The target is the sensor histidine kinase NatK C-terminal domain-containing protein from Bacillota.

Target sequence: MIDQKIDSIVREMNHLGVIISFNGSFTQKIIEEIGEAIKNYIEQDKTEDMDEKKSYDIFSIYIEQSQNIKNYFYKKVTYNKESEFVKLAFESIIVIGKENNHYYVCSGNIIDNVDIKELKEKIEYVNSQDKVQLRKCYKEKLKNSRNNDLGAGLGLIDMARKSSGLLKYSFIERDENHSFFILRVSI

Starting minibinder: LTESQIKMALSHVKQFGDHVYAQLHGLLSDGDATLDDIDAFFDYAAKEFKKVKKGIKAEIRATS

Structure prediction before any mutation:
């Protein structure tokens, strides 16, 4: 029962530094409303480790991760007609918090196992680059989009160049067709 | 359009604008952006806005 668990939930969330979390299916309105809440909450953080750039970076990373979740399920359900993903979309989560003086944005969503290899390779690619290389890659991706060369990864490159470390990720097997994908970006 | 459809469409546009602003702020804050980088950024943003338009149309069709 939730009333029997709420005290332990709050203690665990405080221990993890959670500021805002959402679990459910990601709609456009939800993404926007949570984004406004993030801006307002972070603007109230008066610590010396918060500045205007960090505030914009947290917001940008939140938008990127939440849009990736929404678009993944939209493609599966609407374009690919894989109706099982309607219910699976409700197992999605995003958490914005602060841990050890670093803000983080951590997302989780169900992924089709056939999509794991490509996604893992893209994350490992950006993790192999230093910040100078990531800024160069970002600019090159912007320029290549002019020619309809929209290789996946501009969002990953942007998150990686803003991150204070490597993008942390994992895949937790749920069944032979599905896993739970976790992505953590720290700033 | 219904009130719900209008609110949905406006939400897409607002989120697009806020995200573009944050991305441009990041590009300019790096300090090494050239005029060509600014051109490339707005060309990219224009393509992304076309996707927003297509997405809104698709959602309206789905709710009509």
């Amino acid at each position: 029962m939730i009333d029997q668990k709420i005290d332990s939930i709050v203690r665990e969330m405080n221990h993890l530094g959670v500021i805002i979390s959402f679990n459910g299916s990601f709609t456009q309105k939800i993404i926007e409303e949570i984004g406004e809440a993030i801006k307002n909450y972070i603007e109230q953080d008066k610590t010396e480790d918060m500045d205007e750039k960090k505030s914009y970076d947290i917001f940008s990373i939140y938008i990127e991760q939440s849009q990736n979740i929404k678009n993944y399920f939209y493609k599966k359900v609407t374009y690919n007609k894989e109706s099982e993903f309607v219910k699976l979309a409700f197992e999605s989560i995003i958490v914005i918090g602060k841990e050890n003086n670093h803000y983080y944005v951590c997302s989780g969503n169900i992924i089709d196992n056939v999509d794991i290899k490509e996604l893992k390779e893209k994350i490992e690619y950006v993790n192999s680059q230093d910040k100078v290389q990531l800024r160069k890659c970002y600019k090159e991706k912007l320029k290549n989009s002019r020619n309809n060369d929209l290789g996946a990864g501009l969002g990953l490159i942007d998150m990686a160049r803003k991150s204070s470390g490597l993008l942390k990720y994992s895949f937790i097997e749920r069944d032979e067709n599905h896993s739970f994908f976790i992505l953590r970006v720290s700033i | 359009l219904t009130e719900s459809q209008i609110k949905m469409a406006l939400s897409h546009v607002k989120q697009f604008g806020d995200h573009v602003y944050a991305q441009l702020h990041g590009l300019l804050s790096d300090g090494d952006a050239t005029l060509d980088d600014i051109d490339a950024f707005f060309d990219y943003a224009a393509k992304e806005f076309k996707k927003v338009k297509k997405g809104i149309k698709a959602e309206i069709r789905a709710t009509s």

All structures and binding effects here are predicted by computer, not measured in a lab.

## Design 1: D43E

Swapping D43E in the binder's second helix is expected to hurt badly. D43 has no steady partner on the target, yet with glutamate the binder has no reliable placement. The contacts don't explain why one extra methylene matters so much.

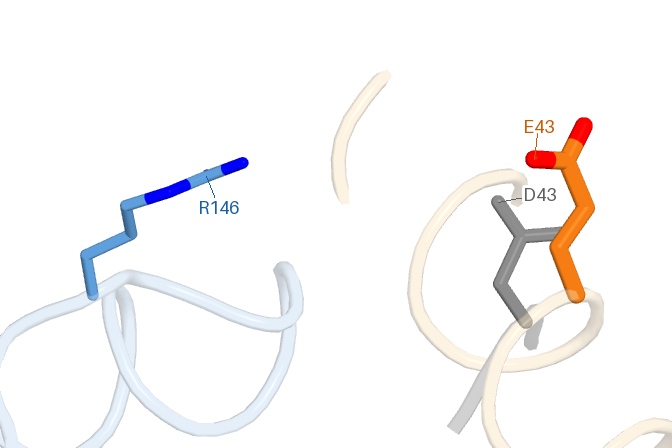
D43E near target R146, with the old side chain in gray, the new one in orange and the target in blue. Dashes in these pictures mark polar contacts in a single prediction; the discussion ignores those that don't recur across predictions.

## Design 2: S11Y

S11Y, in the first helix, ranks worse than the start. The serine hydrogen-bonds to target E32 and, through the backbone, to Q28. With tyrosine the binding mode becomes uncertain, perhaps because the ring is too bulky for this close polar contact.

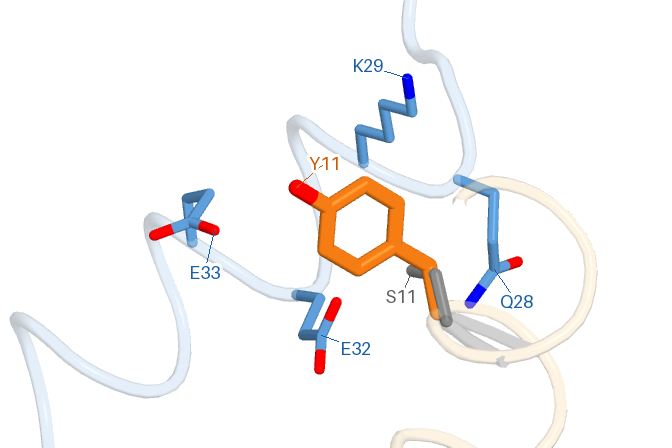
S11Y laid onto the earlier pose, with target Q28, K29, E32 and E33.

## Design 3: K14N

The first-helix swap K14N is predicted to destabilize the complex. The lysine lies against target E32 and forms a salt bridge with E36, although the like-charged K39 is nearby. Asparagine gives no dependable pose, plausibly because it lacks the reach and charge these acids favor.

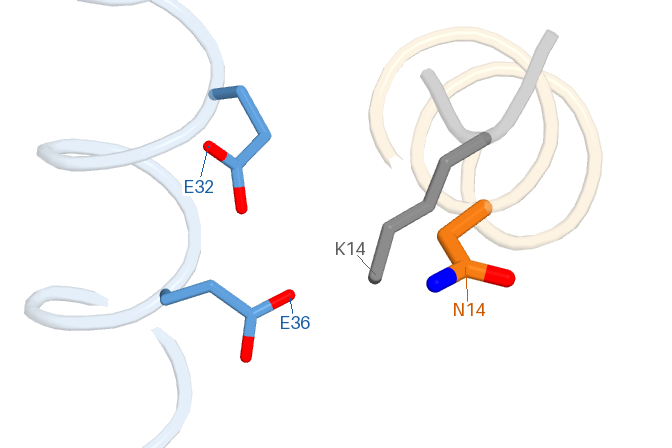
K14N beside target E32 and E36.

## Design 4: D18N, Q23D, F41M

Combining D18N and Q23D in the first helix with F41M in the second is expected to hurt. Binder D18 pairs with target K39 and touches F59, Q23 only grazes the surface, and F41 rests on target L142. The variant cannot be placed reliably. Losing the charge pair or the ring could matter, but no swap is isolated, and the starting design stays ahead.

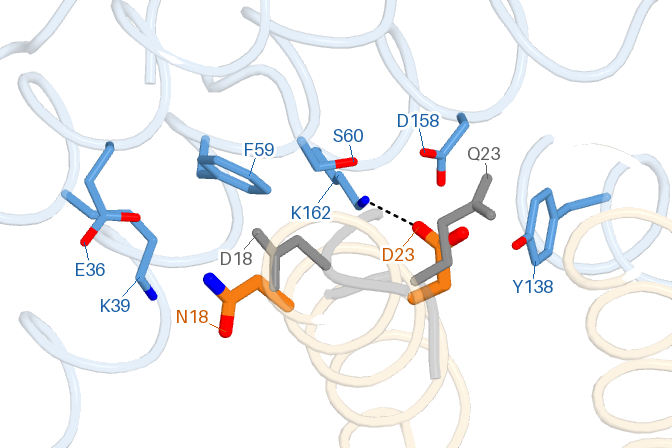
D18N and Q23D among target E36, K39, F59, S60, Y138, D158 and K162.

## Design 5: Q15F

Q15F, in the first helix, ranks far better. Glutamine hydrogen-bonds to target Q28 and Q67 while touching I31 and I63. Phenylalanine gives up those bonds and settles among I31, E32, F59 and I63. This largely hydrophobic patch probably rewards a broad nonpolar ring more than a polar amide.

Elsewhere, binder H12 gains a hydrogen bond to target E32, and binder S29 leaves target K53. Q15F is carried forward as the best design so far.

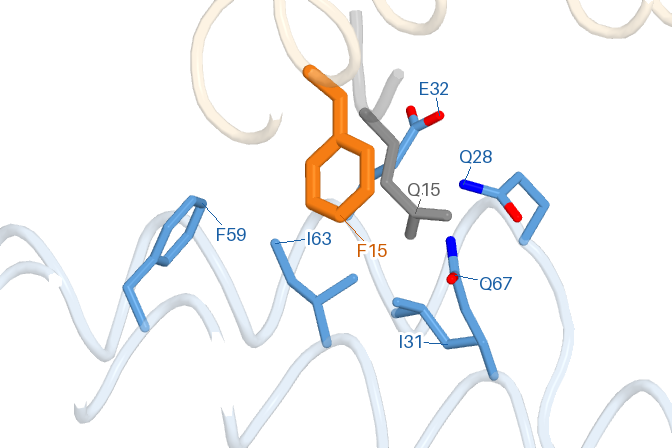
Q15F among target Q28, I31, E32, F59, I63 and Q67.

## Design 6: F15E

At the same position, F15E is predicted to destabilize the complex severely. Glutamate restores the hydrogen bonds to target Q28 and Q67, but of the ring's neighbors it keeps only I63. Binder H12 also loses target E32. The polar bonds seem a poor trade for nonpolar packing, especially with a negative charge now near E32.

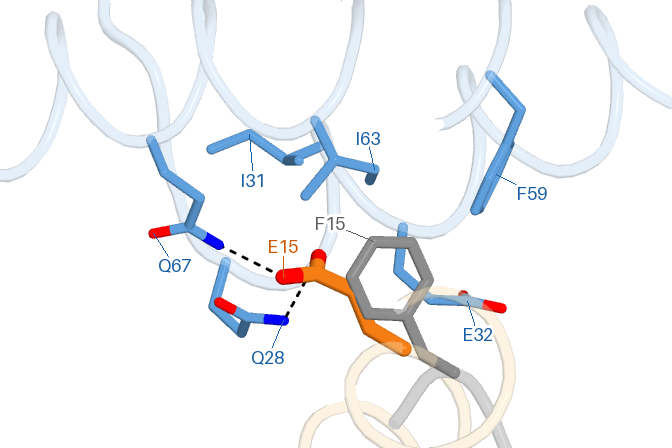
F15E with target Q28, I31, E32, F59, I63 and Q67.

## Design 7: H12R

H12R, in the first helix, ranks about level with the best design so far. Both side chains lie against target Q28, and arginine replaces histidine's hydrogen bond to E32 with a salt bridge. One polar link apparently serves as well as the other, and the swap is not kept.

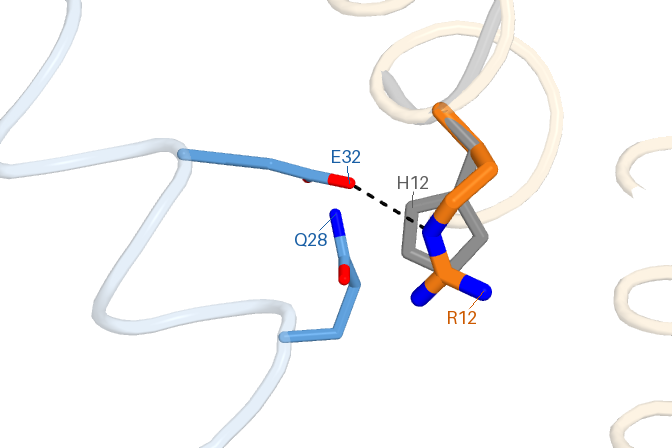
H12R next to target Q28 and E32.

## Design 8: G26A

G26A, late in the first helix, is expected to make little difference. Glycine just brushes target R161, and alanine adds only glancing contact with D57 and K162. There seems to be room for a methyl group but little for it to grip, so glycine stays.

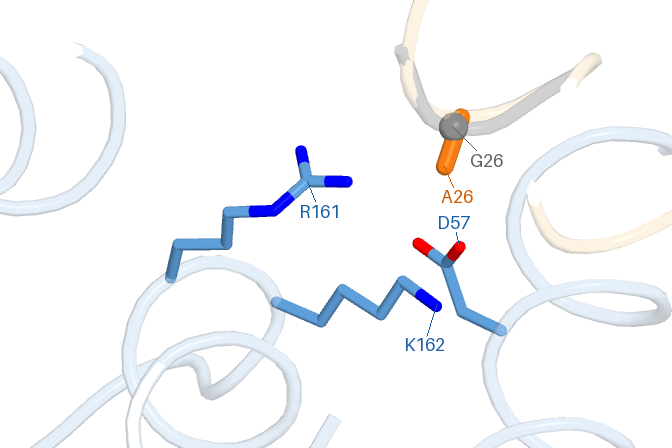
G26A near target D57, R161 and K162.

## Design 9: H25Y

Swapping H25Y in the first helix ranks far worse. Histidine sits against target K53 and Y56, while the tyrosine variant has no trustworthy pose. Another aromatic ring looks reasonable for this spot, and the contacts offer no explanation for the drop.

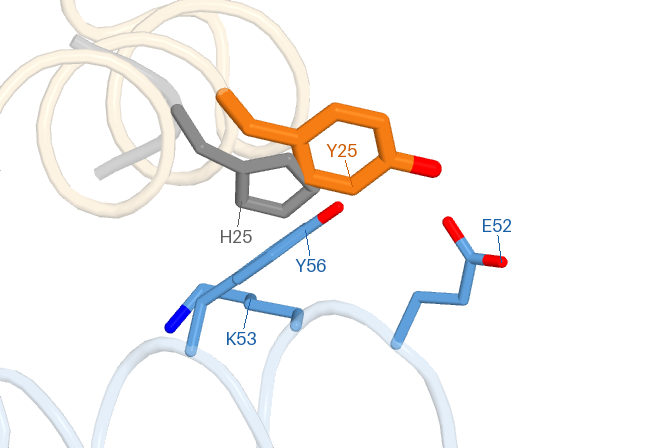
H25Y beside target E52, K53 and Y56.

## Design 10: H19Y

With H19Y in the first helix, predicted stability is about unchanged. Tyrosine keeps histidine's contact with target I63 and adds a hydrogen bond to E64, while binder Q23 gains one to target D158. However, binder D36 and D43 lose the salt bridges to target R146 that they make in the Q15F design. Gains and losses may cancel, and the swap is set aside.

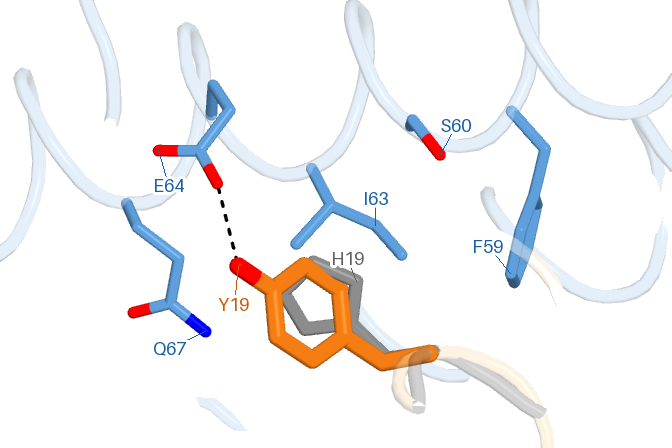
H19Y with target F59, S60, I63, E64 and Q67.

## Design 11: D30L

D30L, at the end of the first helix, is expected to hurt. Leucine still touches target R135 but cannot reproduce aspartate's salt bridge with R161. Binder D36 also loses its pairing with target R146. Between these arginines, negative charge appears more useful than nonpolar surface.

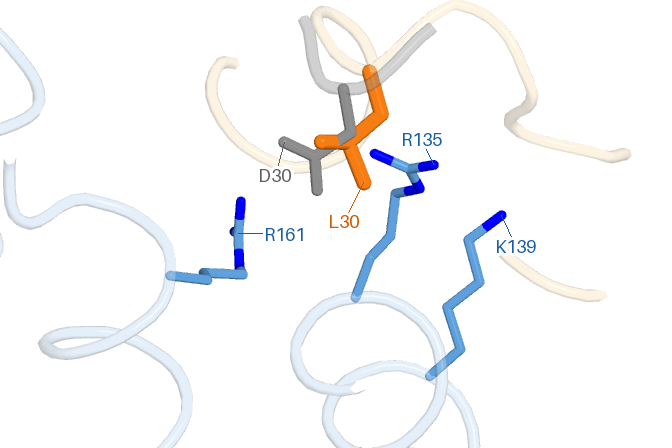
D30L among target R135, K139 and R161.

## Design 12: A22W, D39Q, D43W

A22W in the first helix, together with D39Q and D43W in the second, ranks worse. Alanine touches target Y56, and W22 extends to F59 and I63 as well. Q39 loses a faint contact with target R146, while W43 stays against that arginine without the salt bridge.

Meanwhile, binder K14, F15 and D18 lose their contacts with target E36, I31 and F59, respectively. W22 may be crowding its neighbors, though the blame cannot be pinned on one swap.

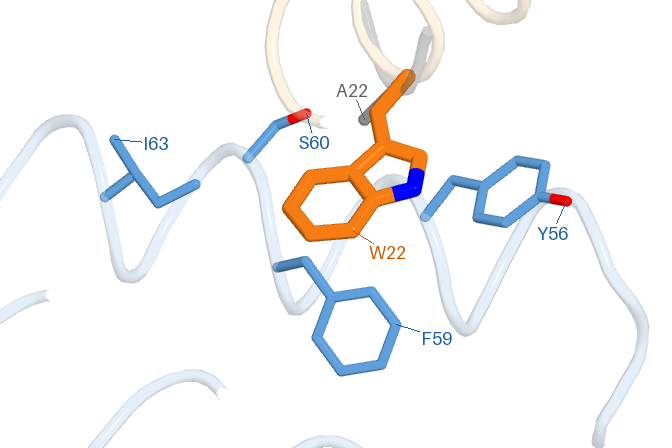
A22W against target Y56, F59, S60 and I63.

## Design 13: D32W

D32W, in the loop between the helices, is predicted to destabilize the complex greatly. The aspartate forms salt bridges with target R135 and K139, plus a backbone hydrogen bond to K139. With tryptophan no convincing pose emerges, probably because a large neutral ring cannot anchor the loop to this basic patch.

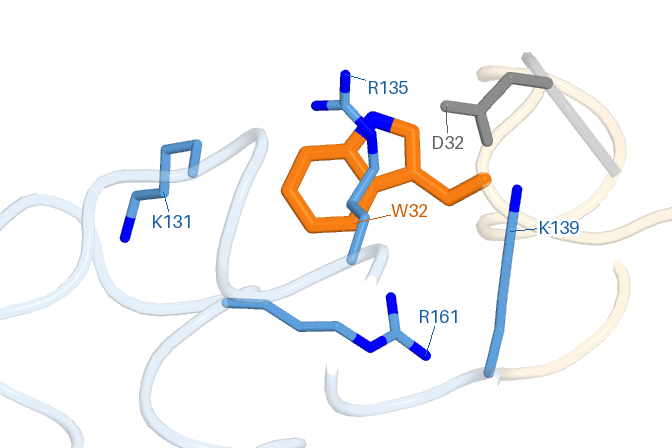
D32W laid onto the earlier pose, with target K131, R135, K139 and R161.

## Design 14: S11F, D32F, A40L

S11F in the first helix, D32F in the loop and A40L in the second helix are together expected to hurt badly. They remove the hydroxyl that bonds to target E32 and the charge that pairs with R135 and K139, and enlarge a residue nestled against L142 and K143. The binder's placement becomes unclear. This echoes S11Y and D32W, so it says little about A40L itself.

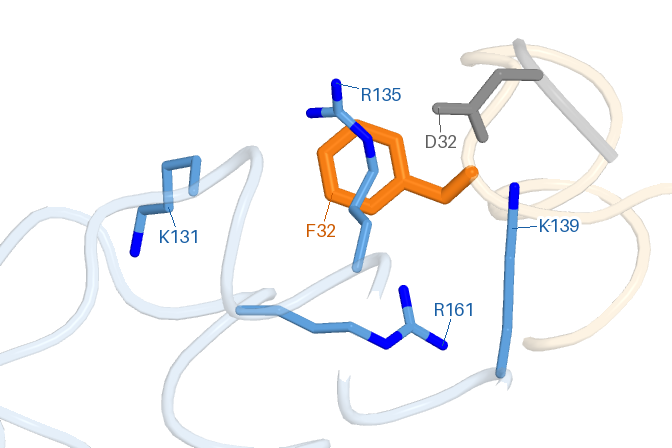
D32F laid onto the earlier pose, with target K131, R135, K139 and R161.

## Design 15: H12R, H25Y, K47E

Combining the first-helix swaps H12R and H25Y with K47E in the second helix is predicted to stabilize the complex. R12 again forms a salt bridge with target E32. Y25 keeps histidine's contacts with target K53 and Y56 and also reaches E52, hydrogen-bonding to it. E47 has no steady partner, whereas lysine bonded to the target backbone at S145, R146 and N148. Binder D36 and D43 also lose contacts with R146.

Alone, H12R is neutral and H25Y ranks far worse, while K47E is untested. The benefit therefore seems to depend on the combination, in a way the contacts don't resolve. All three swaps join F15 in the best design so far.

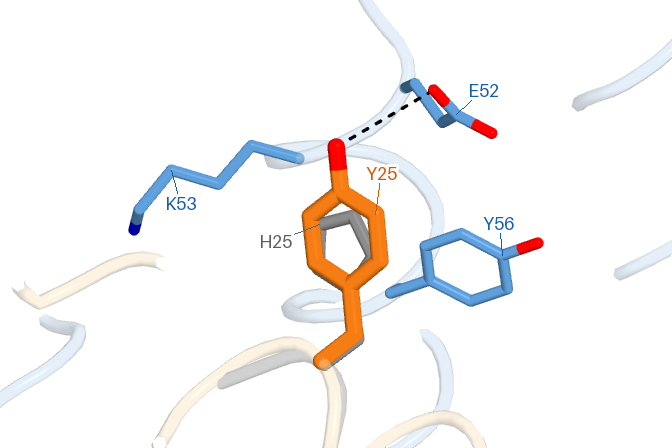
H25Y with target E52, K53 and Y56.

## Design 16: D36E

D36E, early in the second helix, ranks about the same as design 15. Aspartate scarcely reaches target K143, while the longer glutamate lies against it and forms a salt bridge. Binder D37 already pairs with that lysine, which may be why little is gained. D36 stays.

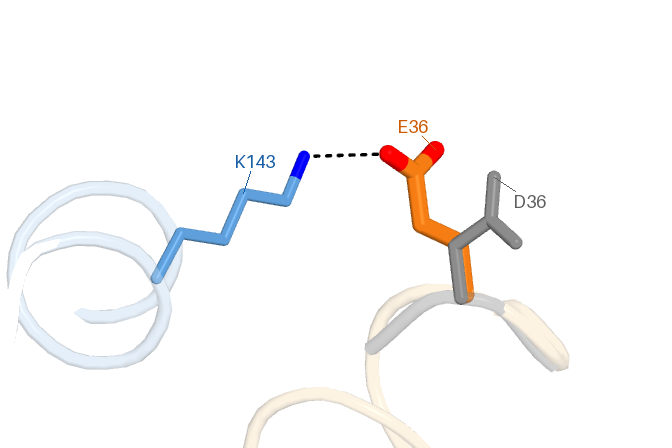
D36E beside target K143.

## Design 17: A22P, D37Y, Y44R

A22P in the first helix, plus D37Y and Y44R in the second, is expected to hurt heavily. Before the swaps, A22 touches target Y56, D37 pairs with K139 and K143, and Y44 covers L142 and L154. Afterward no pose is dependable. Proline could disrupt the helix, Y37 lacks the charge, and arginine is a poor match for leucines, but their effects cannot be separated.

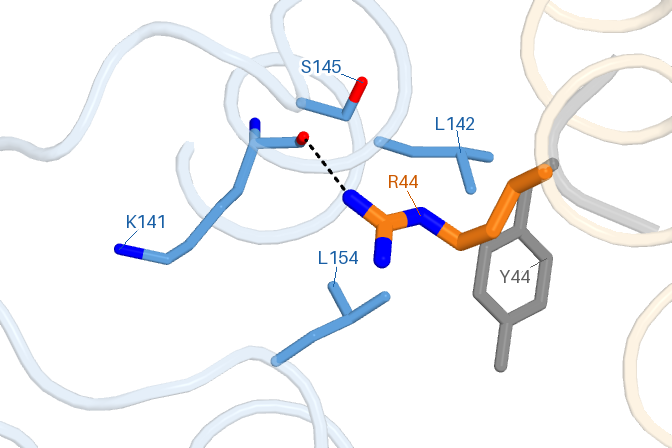
Y44R near target K141, L142, S145 and L154.

## Design 18: F15L

F15L, in the first helix, ranks far worse than design 15. Phenylalanine spans target I31, E32, F59 and I63, whereas leucine leaves the binding mode unresolved. Being hydrophobic is apparently not enough here, and the ring's size and flat shape probably matter too.

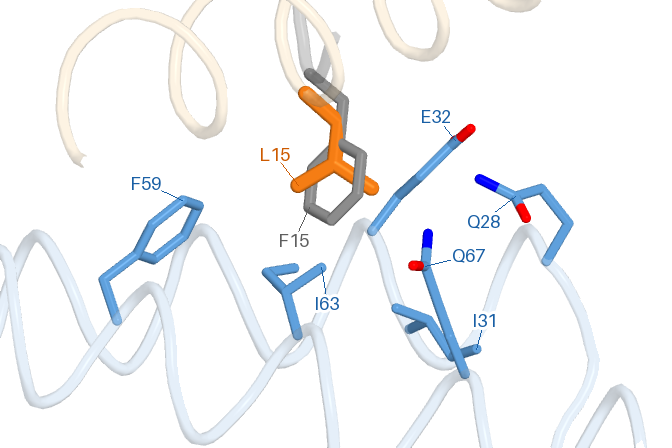
F15L among target Q28, I31, E32, F59, I63 and Q67.

## What the target wants

The best overall is design 15, which carries H12R, Q15F, H25Y and K47E. It ranks far better than the start, and its interface is predicted with confidence.

Final sequence: LTESQIKMALSRVKFFGDHVYAQLYGLLSDGDATLDDIDAFFDYAAEEFKKVKKGIKAEIRATS

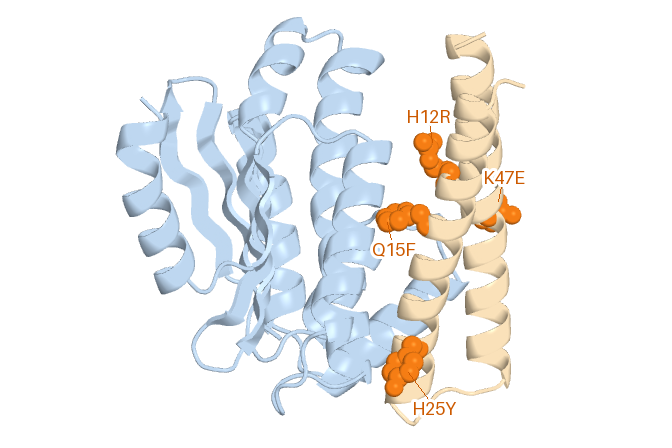
The final complex, with the target in pale blue, the binder in pale orange and side chains that differ from the start as orange spheres.

Above all, the predictions favor phenylalanine at binder position 15, against target I31, F59 and I63. Around target E32 and E36, they favor a small polar S11, histidine or arginine at 12, and a positive K14. At the other end, they favor acidic D30 and D32 facing the basic patch of R135, K139 and R161.

Other modelled contacts are tested only in groups, or not at all. Binder D18 and D37 pair with target lysines, Y21 and a small A22 meet target Y56, and L27 lies against Y138 and K139. A40, F41 and Y44 supply nonpolar surface around target L142. Y25 is favored only alongside R12 and E47.

The predictions argue against aromatic rings at 11 or 32, neutralizing 14 or 30, and shrinking or charging 15. An added hydrogen bond or salt bridge, as at 19 or 36, is not by itself expected to strengthen binding.